Interviewer: An arginine sits on a strand of our target, a Bacillus enoyl-CoA hydratase/isomerase, in a site rich in aromatic and charged side chains. The target sequence is: MDFVKYEQEGSIAYITFNRPEESNSLNEEMLKDLEQYLDEIRVRTDISIVVLQGEGEQAFCTGVDWGEEALYSDEQKRKFQNKIREVLLKVEELTQPTIAAINGAAFDEGFDLILACDFRFASRHAEIGFNQKNPGTIPYAGAVRRLPKLIGEGKALELILTTKILNAHDAYAYGLLTRVSPPEKLFERVKDFAEELSIFKADELRKIKAAVKNGGHPNLF

The starting minibinder, 87 residues long, is: MSKKEIEDAKPTPENKKKFKKLLKEAKELIEKAKSKGPEFQFLSFFLTFPAKEIEDYLEHGDKFSPEFMAQIKKTVKEQIKELKKKL

Backbone model:
Amino acid sequence: MDFVKYEQEGSIAYITFNRPEESNSLNEEMLKDLEQYLDEIRVRTDISIVVLQGEGEQAFCTGVDWGEEALYSDEQKRKFQNKIREVLLKVEELTQPTIAAINGAAFDEGFDLILACDFRFASRHAEIGFNQKNPGTIPYAGAVRRLPKLIGEGKALELILTTKILNAHDAYAYGLLTRVSPPEKLFERVKDFAEELSIFKADELRKIKAAVKNGGHPNLF
Amino acid sequence: MSKKEIEDAKPTPENKKKFKKLLKEAKELIEKAKSKGPEFQFLSFFLTFPAKEIEDYLEHGDKFSPEFMAQIKKTVKEQIKELKKKL
Repeated sequence: MDFVKYEQEGSIAYITFNRPEESNSLNEEMLKDLEQYLDEIRVRTDISIVVLQGEGEQAFCTGVDWGEEALYSDEQKRKFQNKIREVLLKVEELTQPTIAAINGAAFDEGFDLILACDFRFASRHAEIGFNQKNPGTIPYAGAVRRLPKLIGEGKALELILTTKILNAHDAYAYGLLTRVSPPEKLFERVKDFAEELSIFKADELRKIKAAVKNGGHPNLF
Repeated sequence: MSKKEIEDAKPTPENKKKFKKLLKEAKELIEKAKSKGPEFQFLSFFLTFPAKEIEDYLEHGDKFSPEFMAQIKKTVKEQIKELKKKL
């Protein structure tokens, strides 16, 4: 049983988190598999768009279940956290545009993951945010940098300080989501959007994404 | 969004009738753009996706917040205006 599935349809790559009975929570094997696919995709000239999605209907990815990892030493935990940061950075740094198809809950490191994507399509039933037991926990996997860029510092502070969970409509209003759809229409809407973007050549999409991500400053060395 | 814009997006029969009229206008413009070729088809996709969300609302209005639908209505009106300029 693969913890992460990979499929390609035309120029569109699909990465599917495949631990639905565990809410697609992250473990070391999933990170290893995800990293391997990202490394392979990065150098592929035949892939124009990458879609990240979750198997099942309940969750996209609910982050790390630290209760299940309670036997980790502090050092092992920090090493695992560093690996999560590294892999999520690889998602962000993909040259191809990325779409998160948020089929359900995206919590904690799973929320950090959708923030690393370029586009976020959500099922109407999706919930997103920091589902922390201890308010005031500083997100370690990238939200501190990524979230303010998307929704402004005020809203980012609110979400981090309160650990407020947003439903899909509120997440859209905050500026986090590209589109919201009924659960049964999510994947077809994502596929249609990816196909429309594929009118551009893959290298054109990569150049546009690079220009946007560099803050409109590609020629200032 | 104003209070009135949110009220006008609640799923009443009267409001749904106005959304149906807006959806019809959007669909006609999308089809016109598609008939002009692939470049114009691509330009129409900024209208196509929010128009699909109006369809979702017409099927399951009680499932959509009025605040969200007020935003979608505004988006569709803006995209209709922009696409007309290019056609």

How does it meet that arginine?

Designer: The binder's third helix lies across the arginine, target R179, while its fourth helix covers target Y172. Every structure and change in binding here is a prediction, not a measurement. Each trial makes a replacement in the best binder so far, the incumbent.

Interviewer: Rank D56→Y, in the third helix, against the starting design. Which binds more strongly?

Designer: The starting design, by a wide predicted margin. Binder D56 rests against target P182 and forms salt bridges with K185 and R189. With tyrosine, no reliable pose emerges, plausibly because a bulky, neutral ring cannot replace that charge pairing.

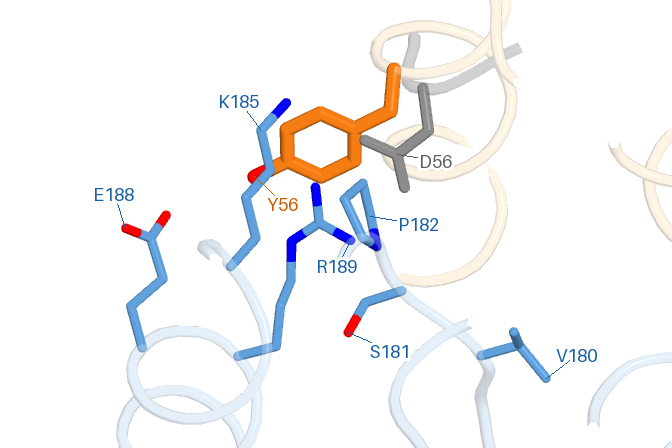
D56→Y laid onto the earlier pose, with the old side chain gray, the new one orange, and target residues including P182, K185 and R189 blue. The close-ups each come from a single predicted structure, whose polar contacts are dashed; the description keeps to bonds found in a majority of the models.

Interviewer: Would T75→E, in the fourth helix, make the binder better?

Designer: Probably, yes, the predictions say. Threonine only grazes target Y172, whereas glutamate hydrogen-bonds to it and forms a salt bridge with target R179. Its extra reach and negative charge seem to suit both. This becomes the incumbent.

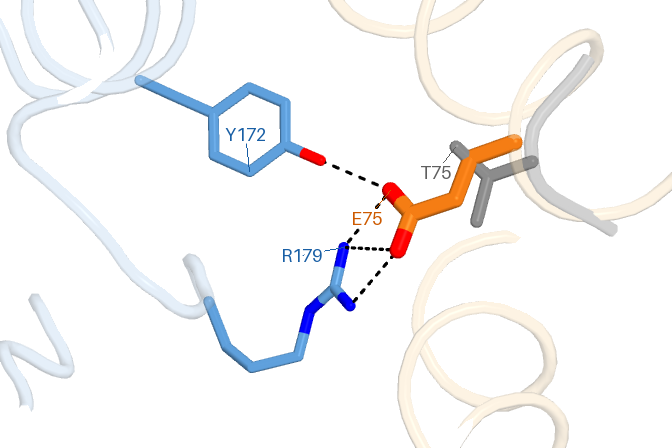
T75→E beside target Y172 and R179.

Interviewer: Is F64→L, in the loop between those helices, harmful or helpful?

Designer: Neither; it is predicted to be roughly neutral. Phenylalanine touches target R124 and H169, and leucine keeps only H169, so the ring's contact with R124 looks dispensable. The incumbent stays.

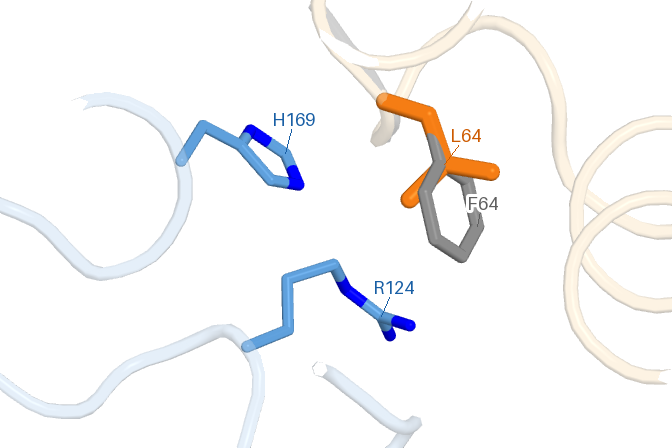
F64→L beside target R124 and H169.

Interviewer: If F42→R went into the third helix, would the complex be more or less stable?

Designer: About equally stable, as modelled. Phenylalanine leans on target F200, and arginine lies against both I199 and F200, perhaps using its long hydrocarbon stem in place of the ring. The incumbent is unchanged.

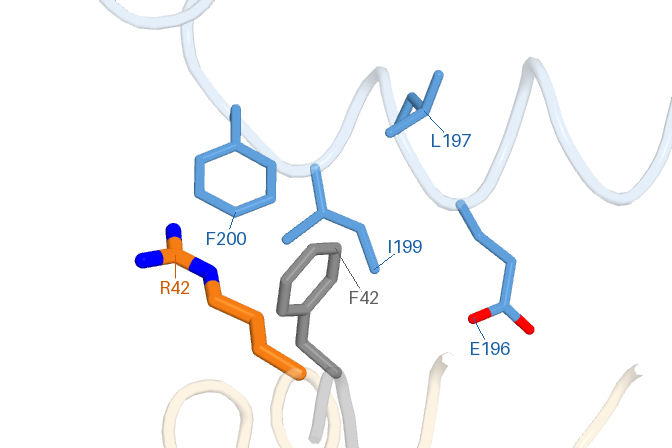
F42→R near target I199 and F200.

Interviewer: Consider F45→H, a turn along. Does it raise, lower or preserve binding?

Designer: It lowers predicted binding sharply. Phenylalanine sits against target F193 and E196, but histidine loses F193. A polar ring seems a poor partner for that hydrophobic side chain.

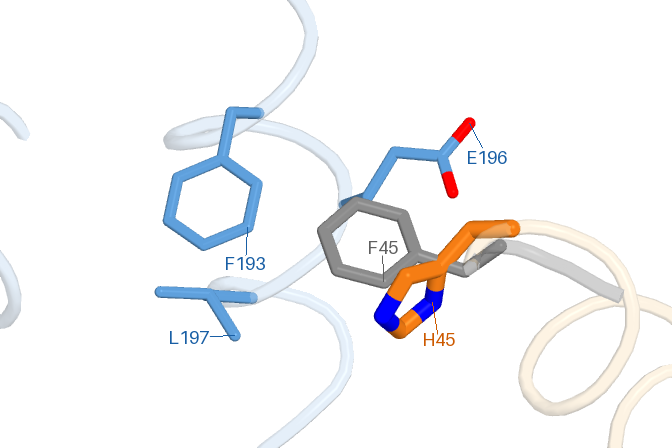
F45→H near target F193, E196 and L197.

Interviewer: Which binds more strongly, the incumbent or a variant with F68→Y in the fourth helix?

Designer: The incumbent is predicted to be far stronger. Binder F68 nestles among target H169, Y172 and V180, while the variant cannot be placed with confidence. The added hydroxyl may lack room or a hydrogen-bond partner.

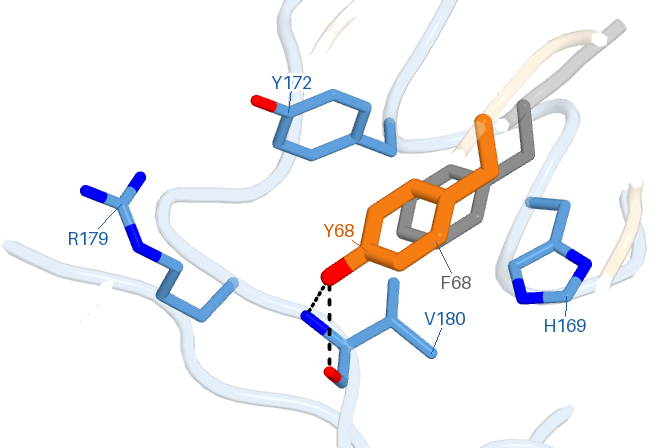
F68→Y among target H169, Y172, R179 and V180.

Interviewer: Would F49→A, in the third helix, improve the binder?

Designer: Probably not; predicted binding looks unchanged. The ring touches target F121, R179, D192 and F193, whereas alanine merely brushes R179. Binder F42 picks up target E196, but the contacts don't explain why so much loss costs so little. Phenylalanine stays.

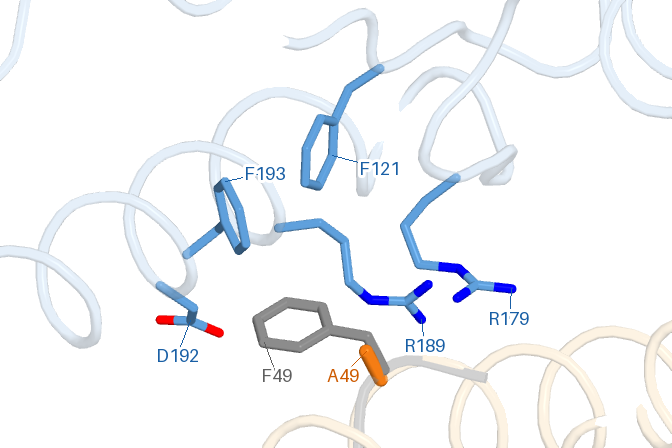
F49→A near target F121, R179, D192 and F193.

Interviewer: Does F68→K help or harm the complex?

Designer: It is predicted to do great harm. In place of the ring's fit against target H169, Y172 and V180, there is no trustworthy pose. Burying a charge there is probably costly.

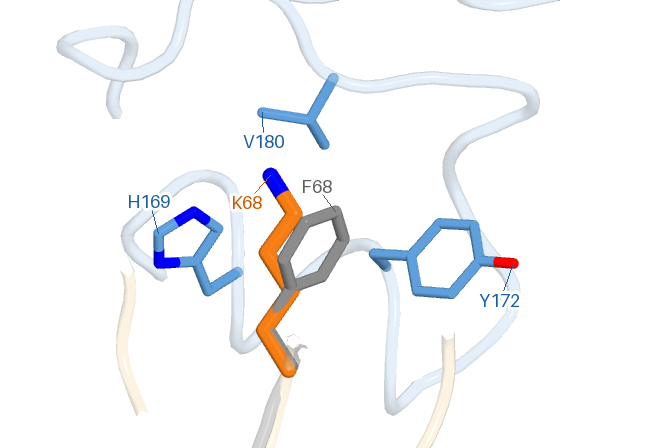
F68→K laid onto the earlier pose, beside target H169, Y172 and V180.

Interviewer: With F45→I, would the complex be more or less stable?

Designer: More stable, by prediction, and this becomes the incumbent. Isoleucine keeps the ring's contacts with target F193 and E196. Nearby, binder F49 trades target F121 for E196, binder E53 settles against target V180, and binder K52 loses its salt bridge to target D192. Binder K63 also escapes the like charge of target R124. A compact hydrophobic side chain may let the helix seat better.

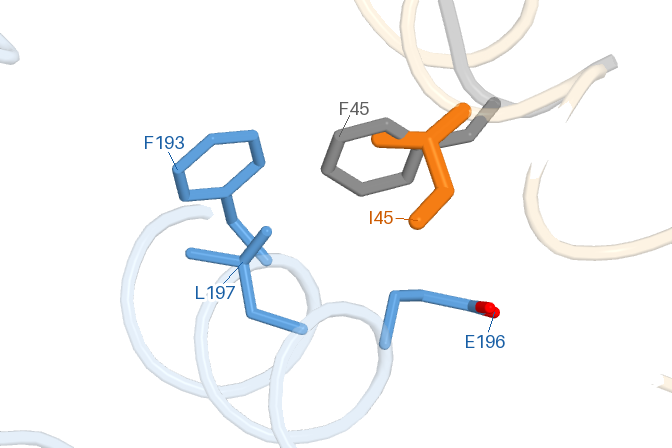
F45→I near target F193, E196 and L197.

Interviewer: Take K52→G, also in the third helix. Does binding rise, fall or hold?

Designer: Predicted binding falls steeply. Lysine lies along target R189 despite their like charges, and glycine hardly reaches it. Binder Q71 also loses target Y172. Lost packing and glycine's tendency to loosen helices could both contribute.

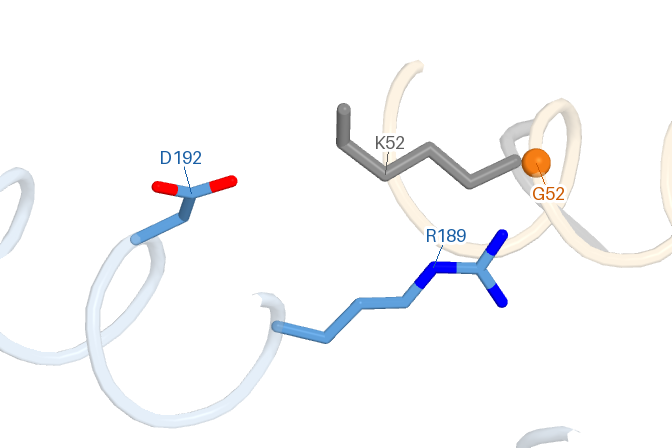
K52→G beside target R189 and D192.

Interviewer: How does F68→H rank against the incumbent?

Designer: The incumbent is expected to bind more strongly. Histidine still meets target H169, Y172 and V180, though binder E53 loses its packing against target R179. Together with tyrosine and lysine, this suggests that the spot prefers a nonpolar occupant.

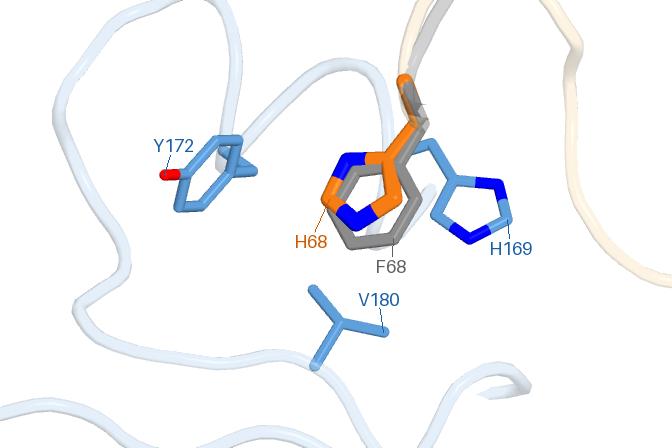
F68→H among target H169, Y172 and V180.

Interviewer: Would E75→N make a better binder?

Designer: Probably not; it looks worse in the prediction. Glutamate's hydrogen bond to target Y172 and salt bridge with R179 give way to glancing contacts. Like threonine, asparagine appears to lack the reach and charge.

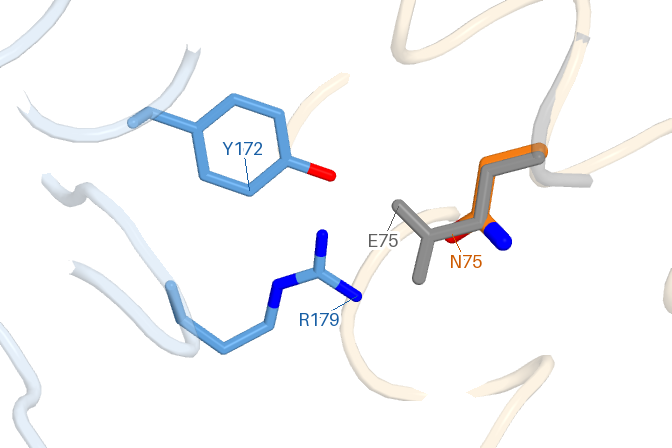
E75→N beside target Y172 and R179.

Interviewer: Now that the binder carries E75 and I45, is F42→R harmful or helpful?

Designer: Helpful, as computed, and it joins the incumbent. Here phenylalanine touches target L197 and F200. Arginine keeps F200 and adds a salt bridge with target E204, which is absent in its earlier trial. Binder F46 also gains target F119, and binder F49 gains target R189. The two backgrounds differ only by F45→I, so that neighbor seems to change what arginine can do.

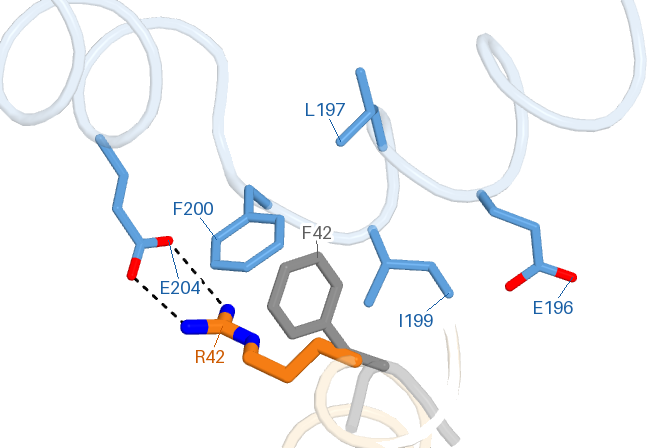
F42→R near target L197, F200 and E204.

Interviewer: If R42→V went in, would the complex gain or lose stability?

Designer: It is modelled as about equally stable. Valine gives up the bridge to target E204 but keeps F200 and adds I199, so hydrophobic packing may compensate. Arginine stays.

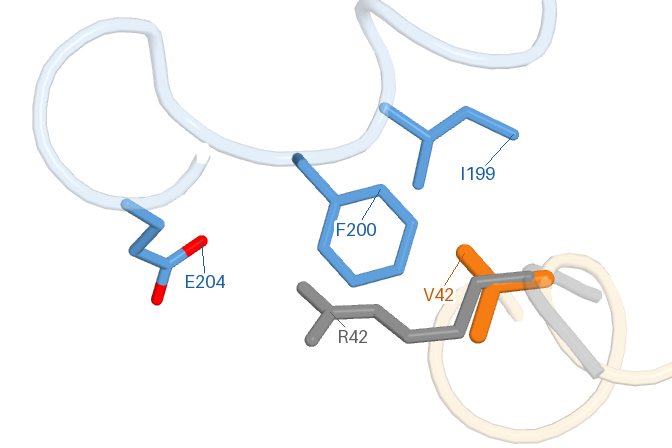
R42→V near target I199, F200 and E204.

Interviewer: Consider R42→N. Does it raise, lower or preserve binding?

Designer: It lowers computed binding. Asparagine also loses the bridge and touches target I199 and F200. Since valine has the same partners, the likely difference is that a short, polar amide gains little from that greasy surface.

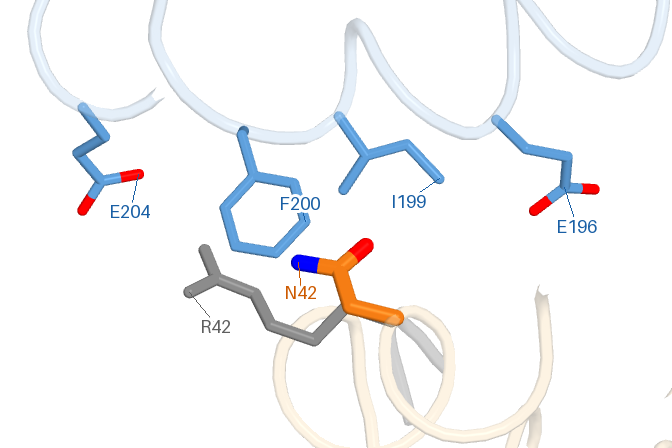
R42→N near target E196, I199, F200 and E204.

Interviewer: Between F49→D and the incumbent, which binds more strongly?

Designer: The incumbent, by a large predicted margin. Its F49 now contacts target R179, R189, D192, F193 and E196, while the variant has no dependable pose. Since alanine is tolerated in an earlier background, the likelier problem is a negative charge near target D192 and E196, rather than the missing ring.

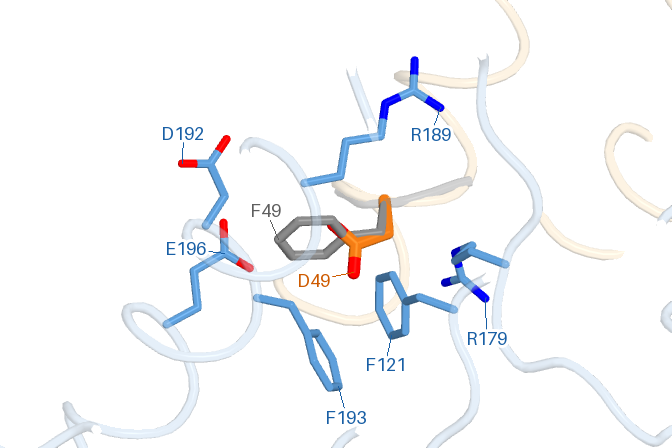
F49→D among target R179, R189, D192, F193 and E196.

Interviewer: Would F49→W make the binder better?

Designer: Probably not; it is predicted to be far worse. Tryptophan keeps most of phenylalanine's partners, exchanging target E196 for F121. However, binder Q41 loses its hydrogen bond to target E196, and binder I45 and F46 lose target F193 and F119, respectively. The larger ring may wedge that stretch of helix away.

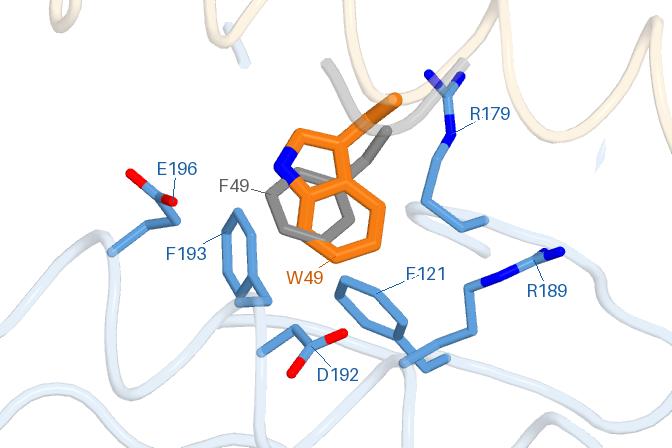
F49→W among target F121, R179, R189, D192 and F193.

Interviewer: Which design comes out best overall?

Designer: The one carrying F42→R/F45→I/T75→E, which is predicted to bind far better than the start. Its sequence is: MSKKEIEDAKPTPENKKKFKKLLKEAKELIEKAKSKGPEFQRLSIFLTFPAKEIEDYLEHGDKFSPEFMAQIKKEVKEQIKELKKKL

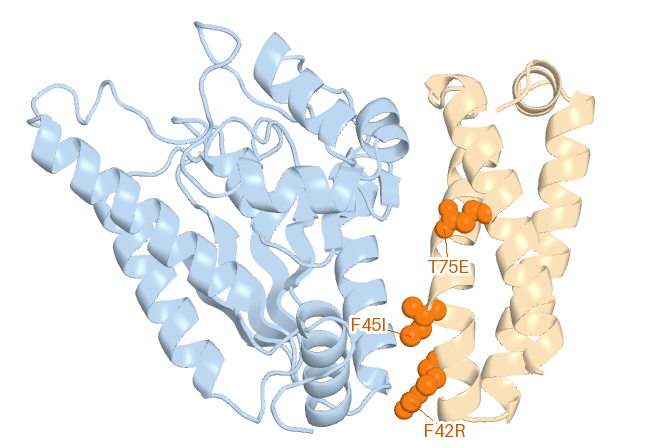
The whole final complex, with the target pale blue, the binder pale orange, and the side chains of F42→R/F45→I/T75→E as orange spheres.

Interviewer: So what does this target want from a binder?

Designer: The predictions favor acidic side chains facing its positive charges: binder D56 at target K185 and R189, and binder E75 at target R179 and neighboring Y172. Binder E53 also pairs with R179, though no trial tests it. They favor nonpolar packing too, with binder F68 among target H169, Y172 and V180, and binder I45 against target F193. At binder position 42, beside target F200, either a salt-bridging arginine or a hydrophobic valine serves once I45 is present.

The predictions tolerate leucine at binder position 64 and alanine at 49, but disfavor aspartate or tryptophan at 49. They also argue against polar side chains at binder positions 45 and 68, asparagine at 42, glycine at 52, and giving up the acids at 56 and 75.